# Mutating a nanobody against a Bacillaceae lipase

The target is a lipase from Bacillaceae.

Target sequence: MMRIEPLFYRPLALDLLYACVLAYKQYAQGGTFDVPEGYRLIKSFKASAVGVQEWFGFILESDDSIVIAFRGTQSEADWIADARIRQRPYPYNQQAGLVHEGFLAVYESCRDEIFETYQSLTPKPLYITGHSLGGALAALHALDVATNASFPEVTMYNYGAPRVGDPQFVQTYTNLVSNSRCFVNTTDTVPKIPPKRLYSPSTKQTIYYDQDPLQLSFTIQTGSTIGNHNPQTYSVGIWMMSDYPILVQK

Starting nanobody, numbered sequentially along its chain: QVQLQESGGGLVQAGGSLRLSCAASGTLNSNSIAGWYRQAPGKERELVAGITYDGISDYADSVKGRFTISRDNAKNTVYLQMNSLKPEDTAVYYCAVLQFQLFGLSFSYDYWGQGTQVTVSS

This is the structural model for those sequences.
Amino acid sequence: MMRIEPLFYRPLALDLLYACVLAYKQYAQGGTFDVPEGYRLIKSFKASAVGVQEWFGFILESDDSIVIAFRGTQSEADWIADARIRQRPYPYNQQAGLVHEGFLAVYESCRDEIFETYQSLTPKPLYITGHSLGGALAALHALDVATNASFPEVTMYNYGAPRVGDPQFVQTYTNLVSNSRCFVNTTDTVPKIPPKRLYSPSTKQTIYYDQDPLQLSFTIQTGSTIGNHNPQTYSVGIWMMSDYPILVQK
Amino acid sequence: QVQLQESGGGLVQAGGSLRLSCAASGTLNSNSIAGWYRQAPGKERELVAGITYDGISDYADSVKGRFTISRDNAKNTVYLQMNSLKPEDTAVYYCAVLQFQLFGLSFSYDYWGQGTQVTVSS
């Protein structure tokens, strides 16, 4: 069954981007942040990045929705460079191929606490989001939820996210996480790394990365790599971009 | 909670310039985006420029290189400098502010001015 829908829901995209900003504020403020009106904080969670536990996001609940946001970090380029491109089998779906080892390690460090938290909640539509590294964690989480949890609806919107896994991961993700939108500034370098194809001399193997074929893009050149990756740049870019109607299958 | 008042419209010859101003009566928070829409008779409203609180801007293709959006947060005012004006720029120009409403699916916090007429004669 086919119906006409917007390419994306702009109010949702901007609200979820603001949730990503709140995750940065949570970290900067030592675990606290202003919880939006109509929501309550269910869980603040930490994750282990480079062996240190840090605030990495939160779960919010309203009468009709649950929102999880994963934090990014300005050091994502260092995470993606050279020796940090190694891959491991995705452990939460046997069909899902290989994913970035570093991103998976961060996700694994908080995954069980998040799933334990979900067991205490009444099922509602779930919204998963993240910017930068947090966008990679959001994708890992969305597939895990689609495979291993029972939410009536799962939506993932992420922003400036790097490539997470190999072509098999992307195929499995696309098949199971139908309500997914990846926003990209075309001048942002983070979504372009790791490269789609890369030879590892130490293992004598070619490493493959891919990305969701449906990326929603805009173009803003701020004159700096930091500016091109900034959530504020994404906010005005998303406000200005077209959400032209598309035909979708139910 | 925010009221917007545009000024600076008028009649101008093709190739001329105008500067529109938008004064806000309430405080705009650091998450707000300000912008300018225009609507010509019989046409749909078009977002032509937007700017973040920190000054990151974007433009519709039809005005890139000719229009410059700016904001003065101390004066709570947003500006649109329009250069090299063409007859097709003739429209009512509206100031708009979007303040993020977390987890609403509605832009019920969009604030709009009453509009200012810009007429570009050939």

All structures and outcomes here come from computation, and none has been measured.

## 1. A34Y, L98Y and L105V

With A34Y, L98Y and L105V, predicted binding weakens relative to the starting design, our first reference. In the binder's CDR1, position 34 only grazes target W239 with either side chain. In CDR3, Y98 trades leucine's packing on W239 for target L14, and the shorter V105 loses target L12. The backbone hydrogen bond from binder F103 to target D15 also disappears. Any of these losses could contribute.

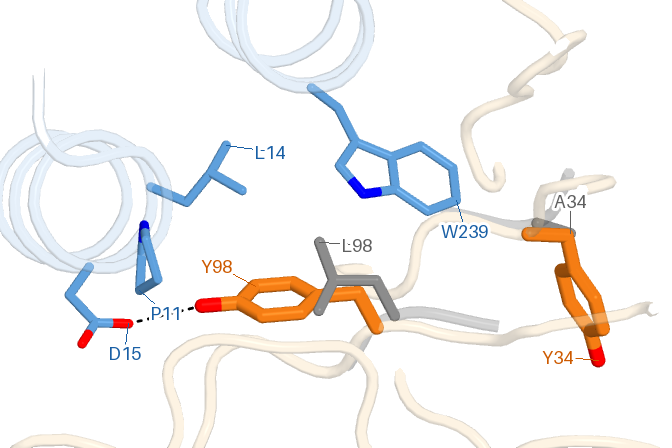
L98Y and A34Y near target P11, L14, D15 and W239, with old side chains gray, new ones orange and target residues blue. Here and below, any dashes link polar atoms that lie close in one sampled model; the description keeps to bonds found in a majority of the models.

## 2. G50Y and F107I

For the G50Y, F107I mutant, binding probably deteriorates sharply, and no reliable pose emerges. In the reference, CDR2's G50 lightly touches target V236, W239 and M240, while CDR3's F107 rests on target P11. Glycine has no side chain, so a tyrosine ring may simply not fit in its place.

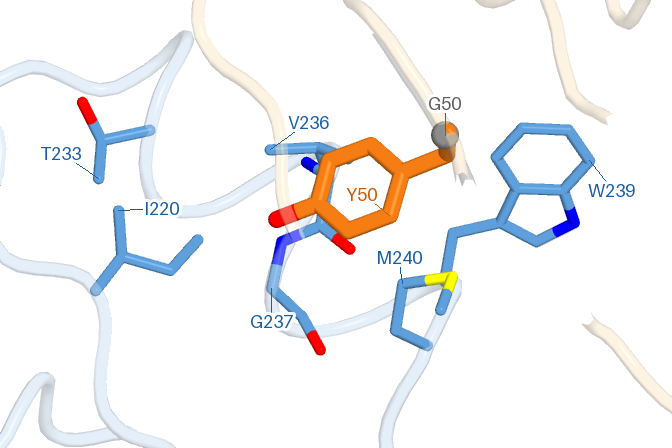
G50Y overlaid on the reference pose, near target V236, W239 and M240.

## 3. G50R and L102W

With G50R and L102W, predicted binding goes down steeply, again without a dependable pose. Arginine would bring bulk and charge to the nonpolar patch facing binder G50, consistent with that position needing to stay small. Tryptophan could also crowd target D15 and P36, which CDR3's L102 lies against.

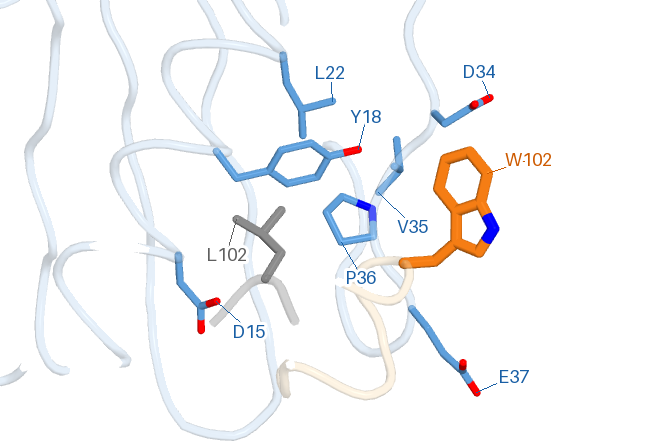
L102W overlaid on the reference pose, near target D15, Y18 and P36.

## 4. I33V and F103Q

After I33V and F103Q, predicted affinity is reduced. Valine, one carbon shorter, keeps CDR1's contacts with target V236 and W239 but loses S235. Binder Q103 gives up phenylalanine's packing on target V67 and its backbone bond to D15, merely brushing target E37 and Y39. Both sites lose contact, so either may be responsible.

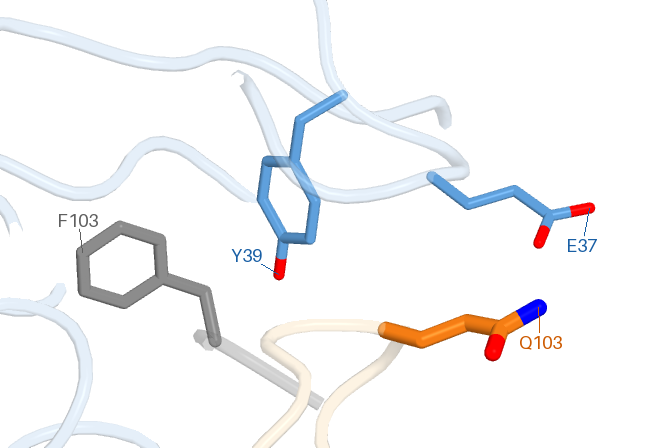
F103Q beside target E37 and Y39, with the old binder overlaid on the new pose.

## 5. I33L and F107L

The I33L and F107L mutations boost predicted affinity, and this mutant becomes the reference. Binder L33 still lies against target S235, V236 and W239, and L107 against P11, while F103 loses its backbone bond to target D15. These contacts do not explain the gain, though leucine's shape may fit one or both sites better.

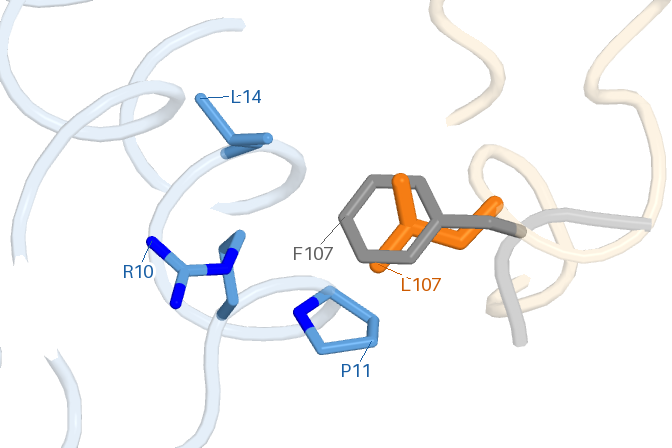
F107L beside target R10, P11 and L14.

## 6. L33M and I56G

The L33M, I56G mutant is predicted to bind far less strongly than the reference, and its placement is uncertain. Glycine removes the CDR2 side chain that covers target T222 and T233. Methionine keeps position 33 hydrophobic but is more flexible, which might loosen its fit against the target helix bearing W239.

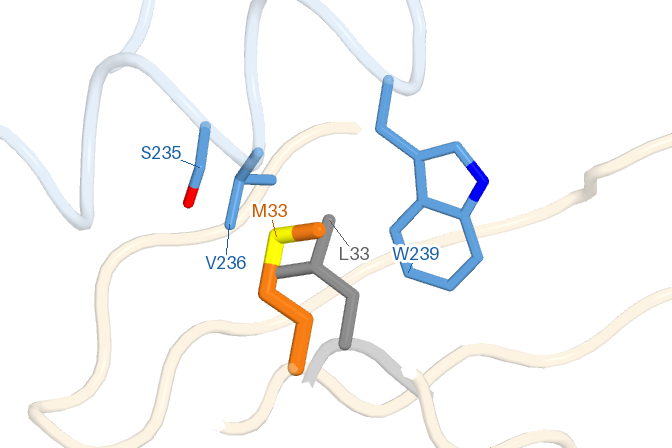
L33M beside target S235, V236 and W239.

## 7. L33N and L107Y

With L33N and L107Y, modelled binding weakens. Binder N33 hydrogen-bonds to target S235 and still meets W239, but loses V236. Y107 rests on target P11, as leucine does. One polar bond may be poor compensation for hydrophobic packing, although the tyrosine could also carry a cost.

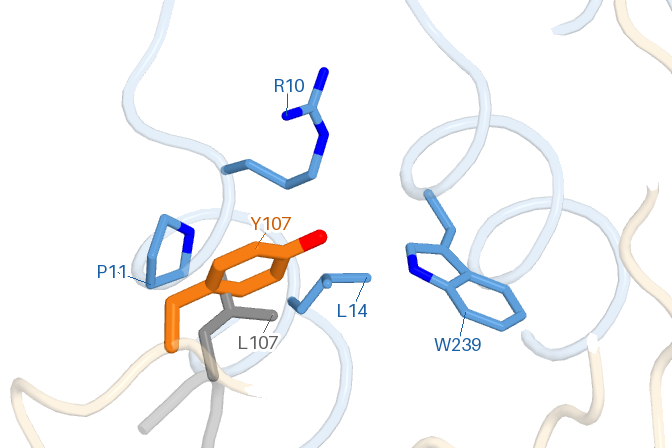
L107Y near target R10, P11, L14 and W239.

## 8. L33I and F103P

For the L33I, F103P mutant, binding probably deteriorates. Binder I33 touches target S235 and W239 but misses V236. In the reference, F103 now lies against target E37 and Y39; proline instead meets L12, L16 and Y127 and forms a backbone hydrogen bond to Y39. New contacts need not mean a better design, and proline's rigidity may strain the loop.

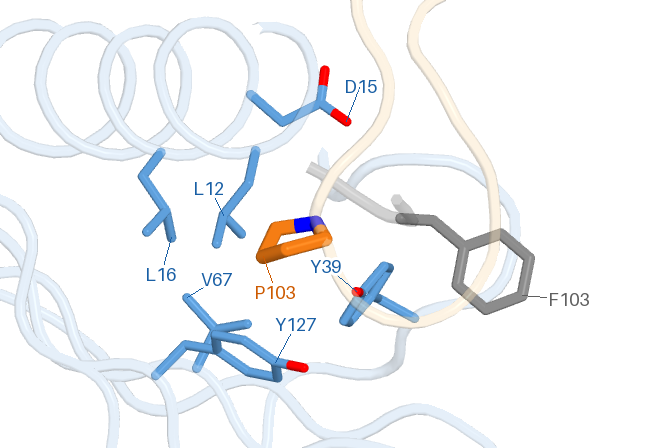
F103P near target L12, L16, Y39 and Y127, with the old binder overlaid on the new pose.

## 9. D58W and L105H

With D58W and L105H, expected binding falls steeply, and the model cannot settle on a pose. CDR2's D58 fits against target I220 and M240, whereas binder L105 has no consistent partner in this reference. Tryptophan might seem suited to those nonpolar neighbours, but it may be too large for the space.

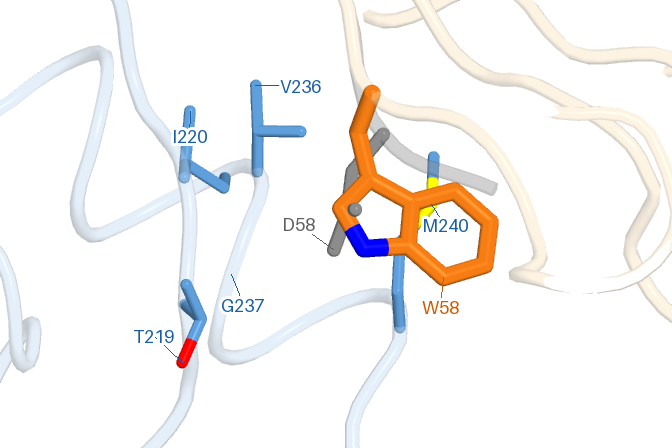
D58W near target I220, V236 and M240.

## 10. G35T, L105R and L107F

After G35T, L105R and L107F, predicted affinity is greatly reduced, with no trustworthy pose. CDR1's G35 skims target W239, so threonine might crowd that ring. R105 adds charge at a position without a regular partner, and F107 restores the original residue at the site facing target P11. Their effects cannot be separated.

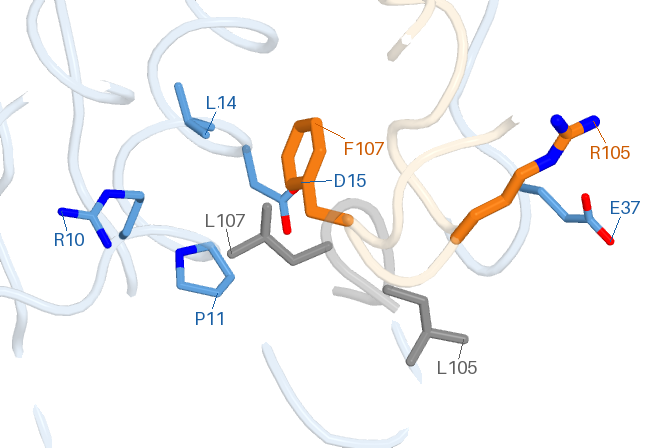
L107F and L105R near target P11, L14, D15 and E37.

## 11. L33V, F100L and G104P

The L33V, F100L and G104P mutations compromise predicted affinity. Binder V33 again loses target S235. In CDR3, L100 keeps phenylalanine's partners, target L14 and Y18, and L98 gains contact with L14. P104 grazes target D15, where glycine has no lasting contact. Smaller side chains or a stiffer loop could account for the decline.

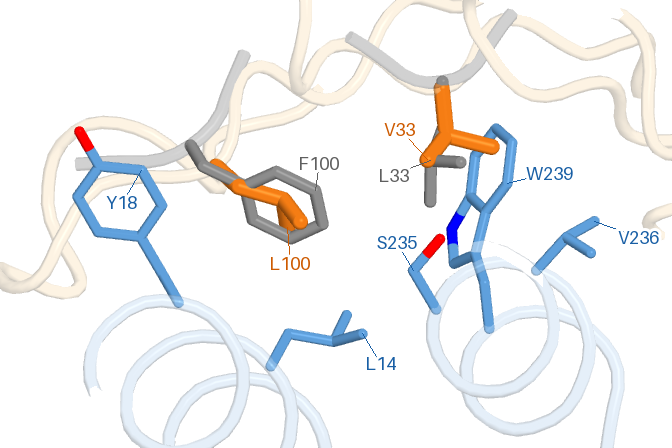
L33V and F100L near target L14, Y18, S235, V236 and W239.

## 12. F103G, S106R and L107M

The F103G, S106R, L107M mutant is predicted to bind more strongly than the reference, and replaces it. Binder G103 keeps only faint contact with target E37 and Y39. R106, like serine, just brushes target D15, and M107 leaves P11 to graze D15 too. The contacts offer no clear explanation; glycine may let CDR3 rearrange, and arginine may complement the nearby acidic residues.

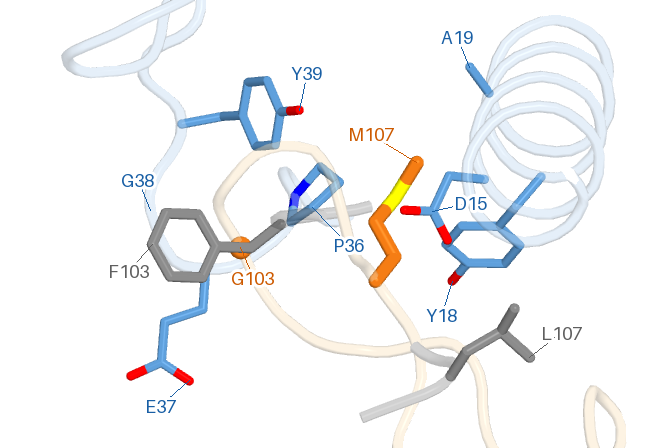
L107M and F103G near target D15, Y18, E37 and Y39, with the old binder overlaid on the new pose.

## 13. L33S and L98I

With L33S and L98I, predicted binding weakens drastically, leaving no credible pose. Both binder leucines lie against target W239 in the reference. Serine removes much of one hydrophobic side chain and isoleucine shifts the branch point of the other, so together they may undermine the packing around that tryptophan.

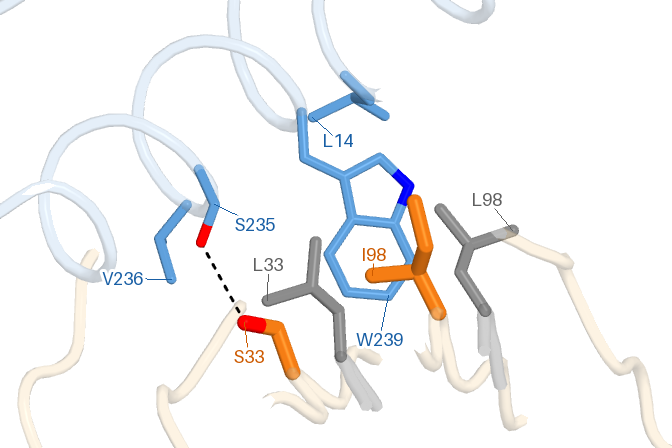
L33S and L98I near target L14, S235, V236 and W239.

## 14. N29D and L105G

For the N29D, L105G mutant, binding probably improves, and it becomes the reference. CDR1 position 29 has no stable target contact before or after. Binder L105 has come to rest on target Y127; glycine exchanges this for a backbone hydrogen bond to Y39, while binder S108 gains one to target D15. A more flexible CDR3 plausibly allows these bonds, though D29 may also contribute.

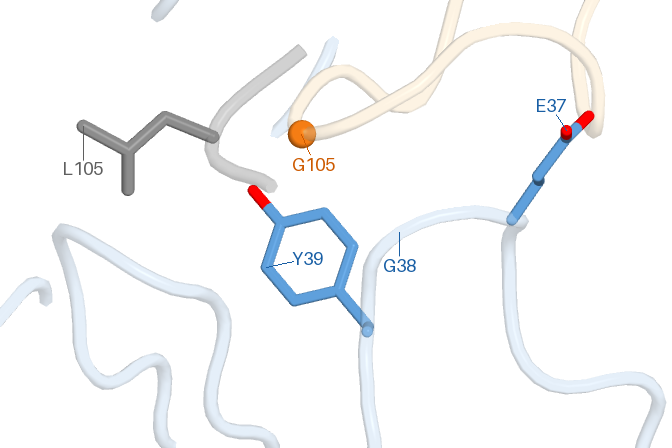
L105G beside target E37, G38 and Y39, with the old binder overlaid on the new pose.

## 15. T52R and Q101E

With T52R and Q101E, computed binding drops sharply, and the pose becomes unreliable. CDR2's compact T52 sits against target Q232 and V236, where arginine may not fit. CDR3's Q101 lies against target Y18 and hydrogen-bonds to it. Glutamate keeps the shape but cannot donate a side-chain hydrogen bond, and could be repelled by target D15.

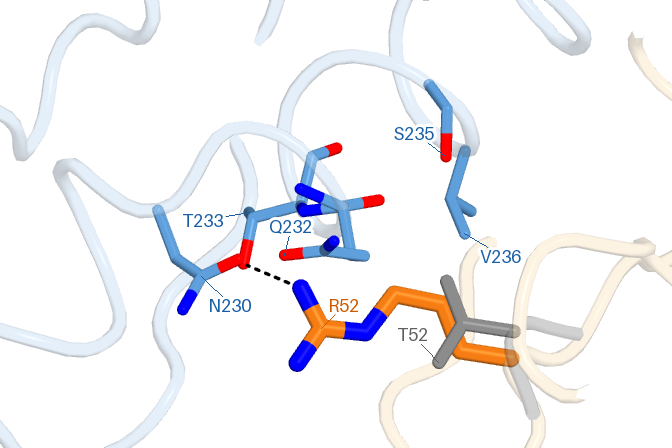
T52R near target Q232, T233, S235 and V236.

## What this target wants

Mutant 14 is the best design overall, carrying N29D, I33L, F103G, L105G, S106R and F107M. Its predicted binding is far better than that of the starting design, and its interface is modelled with confidence.

Final sequence: QVQLQESGGGLVQAGGSLRLSCAASGTLDSNSLAGWYRQAPGKERELVAGITYDGISDYADSVKGRFTISRDNAKNTVYLQMNSLKPEDTAVYYCAVLQFQLGGGRMSYDYWGQGTQVTVSS

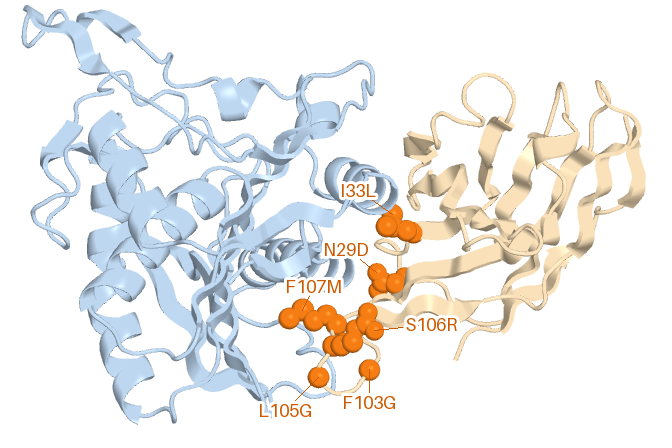
The final complex, with the target pale blue, the binder pale orange and side chains that differ from the start as orange spheres.

The predictions favor hydrophobic packing on the target helix bearing V236, W239 and M240. Binder L33 covers S235, V236 and W239, joined at W239 by framework L47 and Y37, which also hydrogen-bonds to it. Modestly sized binder T52, I56 and D58 extend the interface to target Q232, T222, T233 and I220.

On the helix bearing target L14, D15 and Y18, the favored design combines packing with hydrogen bonds. Binder L98 meets L14, while N31, F100 and Q101 surround Y18. Binder M107 now lies against target D15, Y18, A19, P36 and Y39, and both it and S108 hydrogen-bond to D15. Glycines at binder 103 and 105 may give CDR3 the freedom to adopt this arrangement, with G105 bonding to target Y39.

The predictions argue against bulky residues at binder 50, 52 and 58, shrinking L33 or I56 or making L33 polar, and prolines at 103 or 104. Because every mutant combines mutations, each of these preferences remains an inference.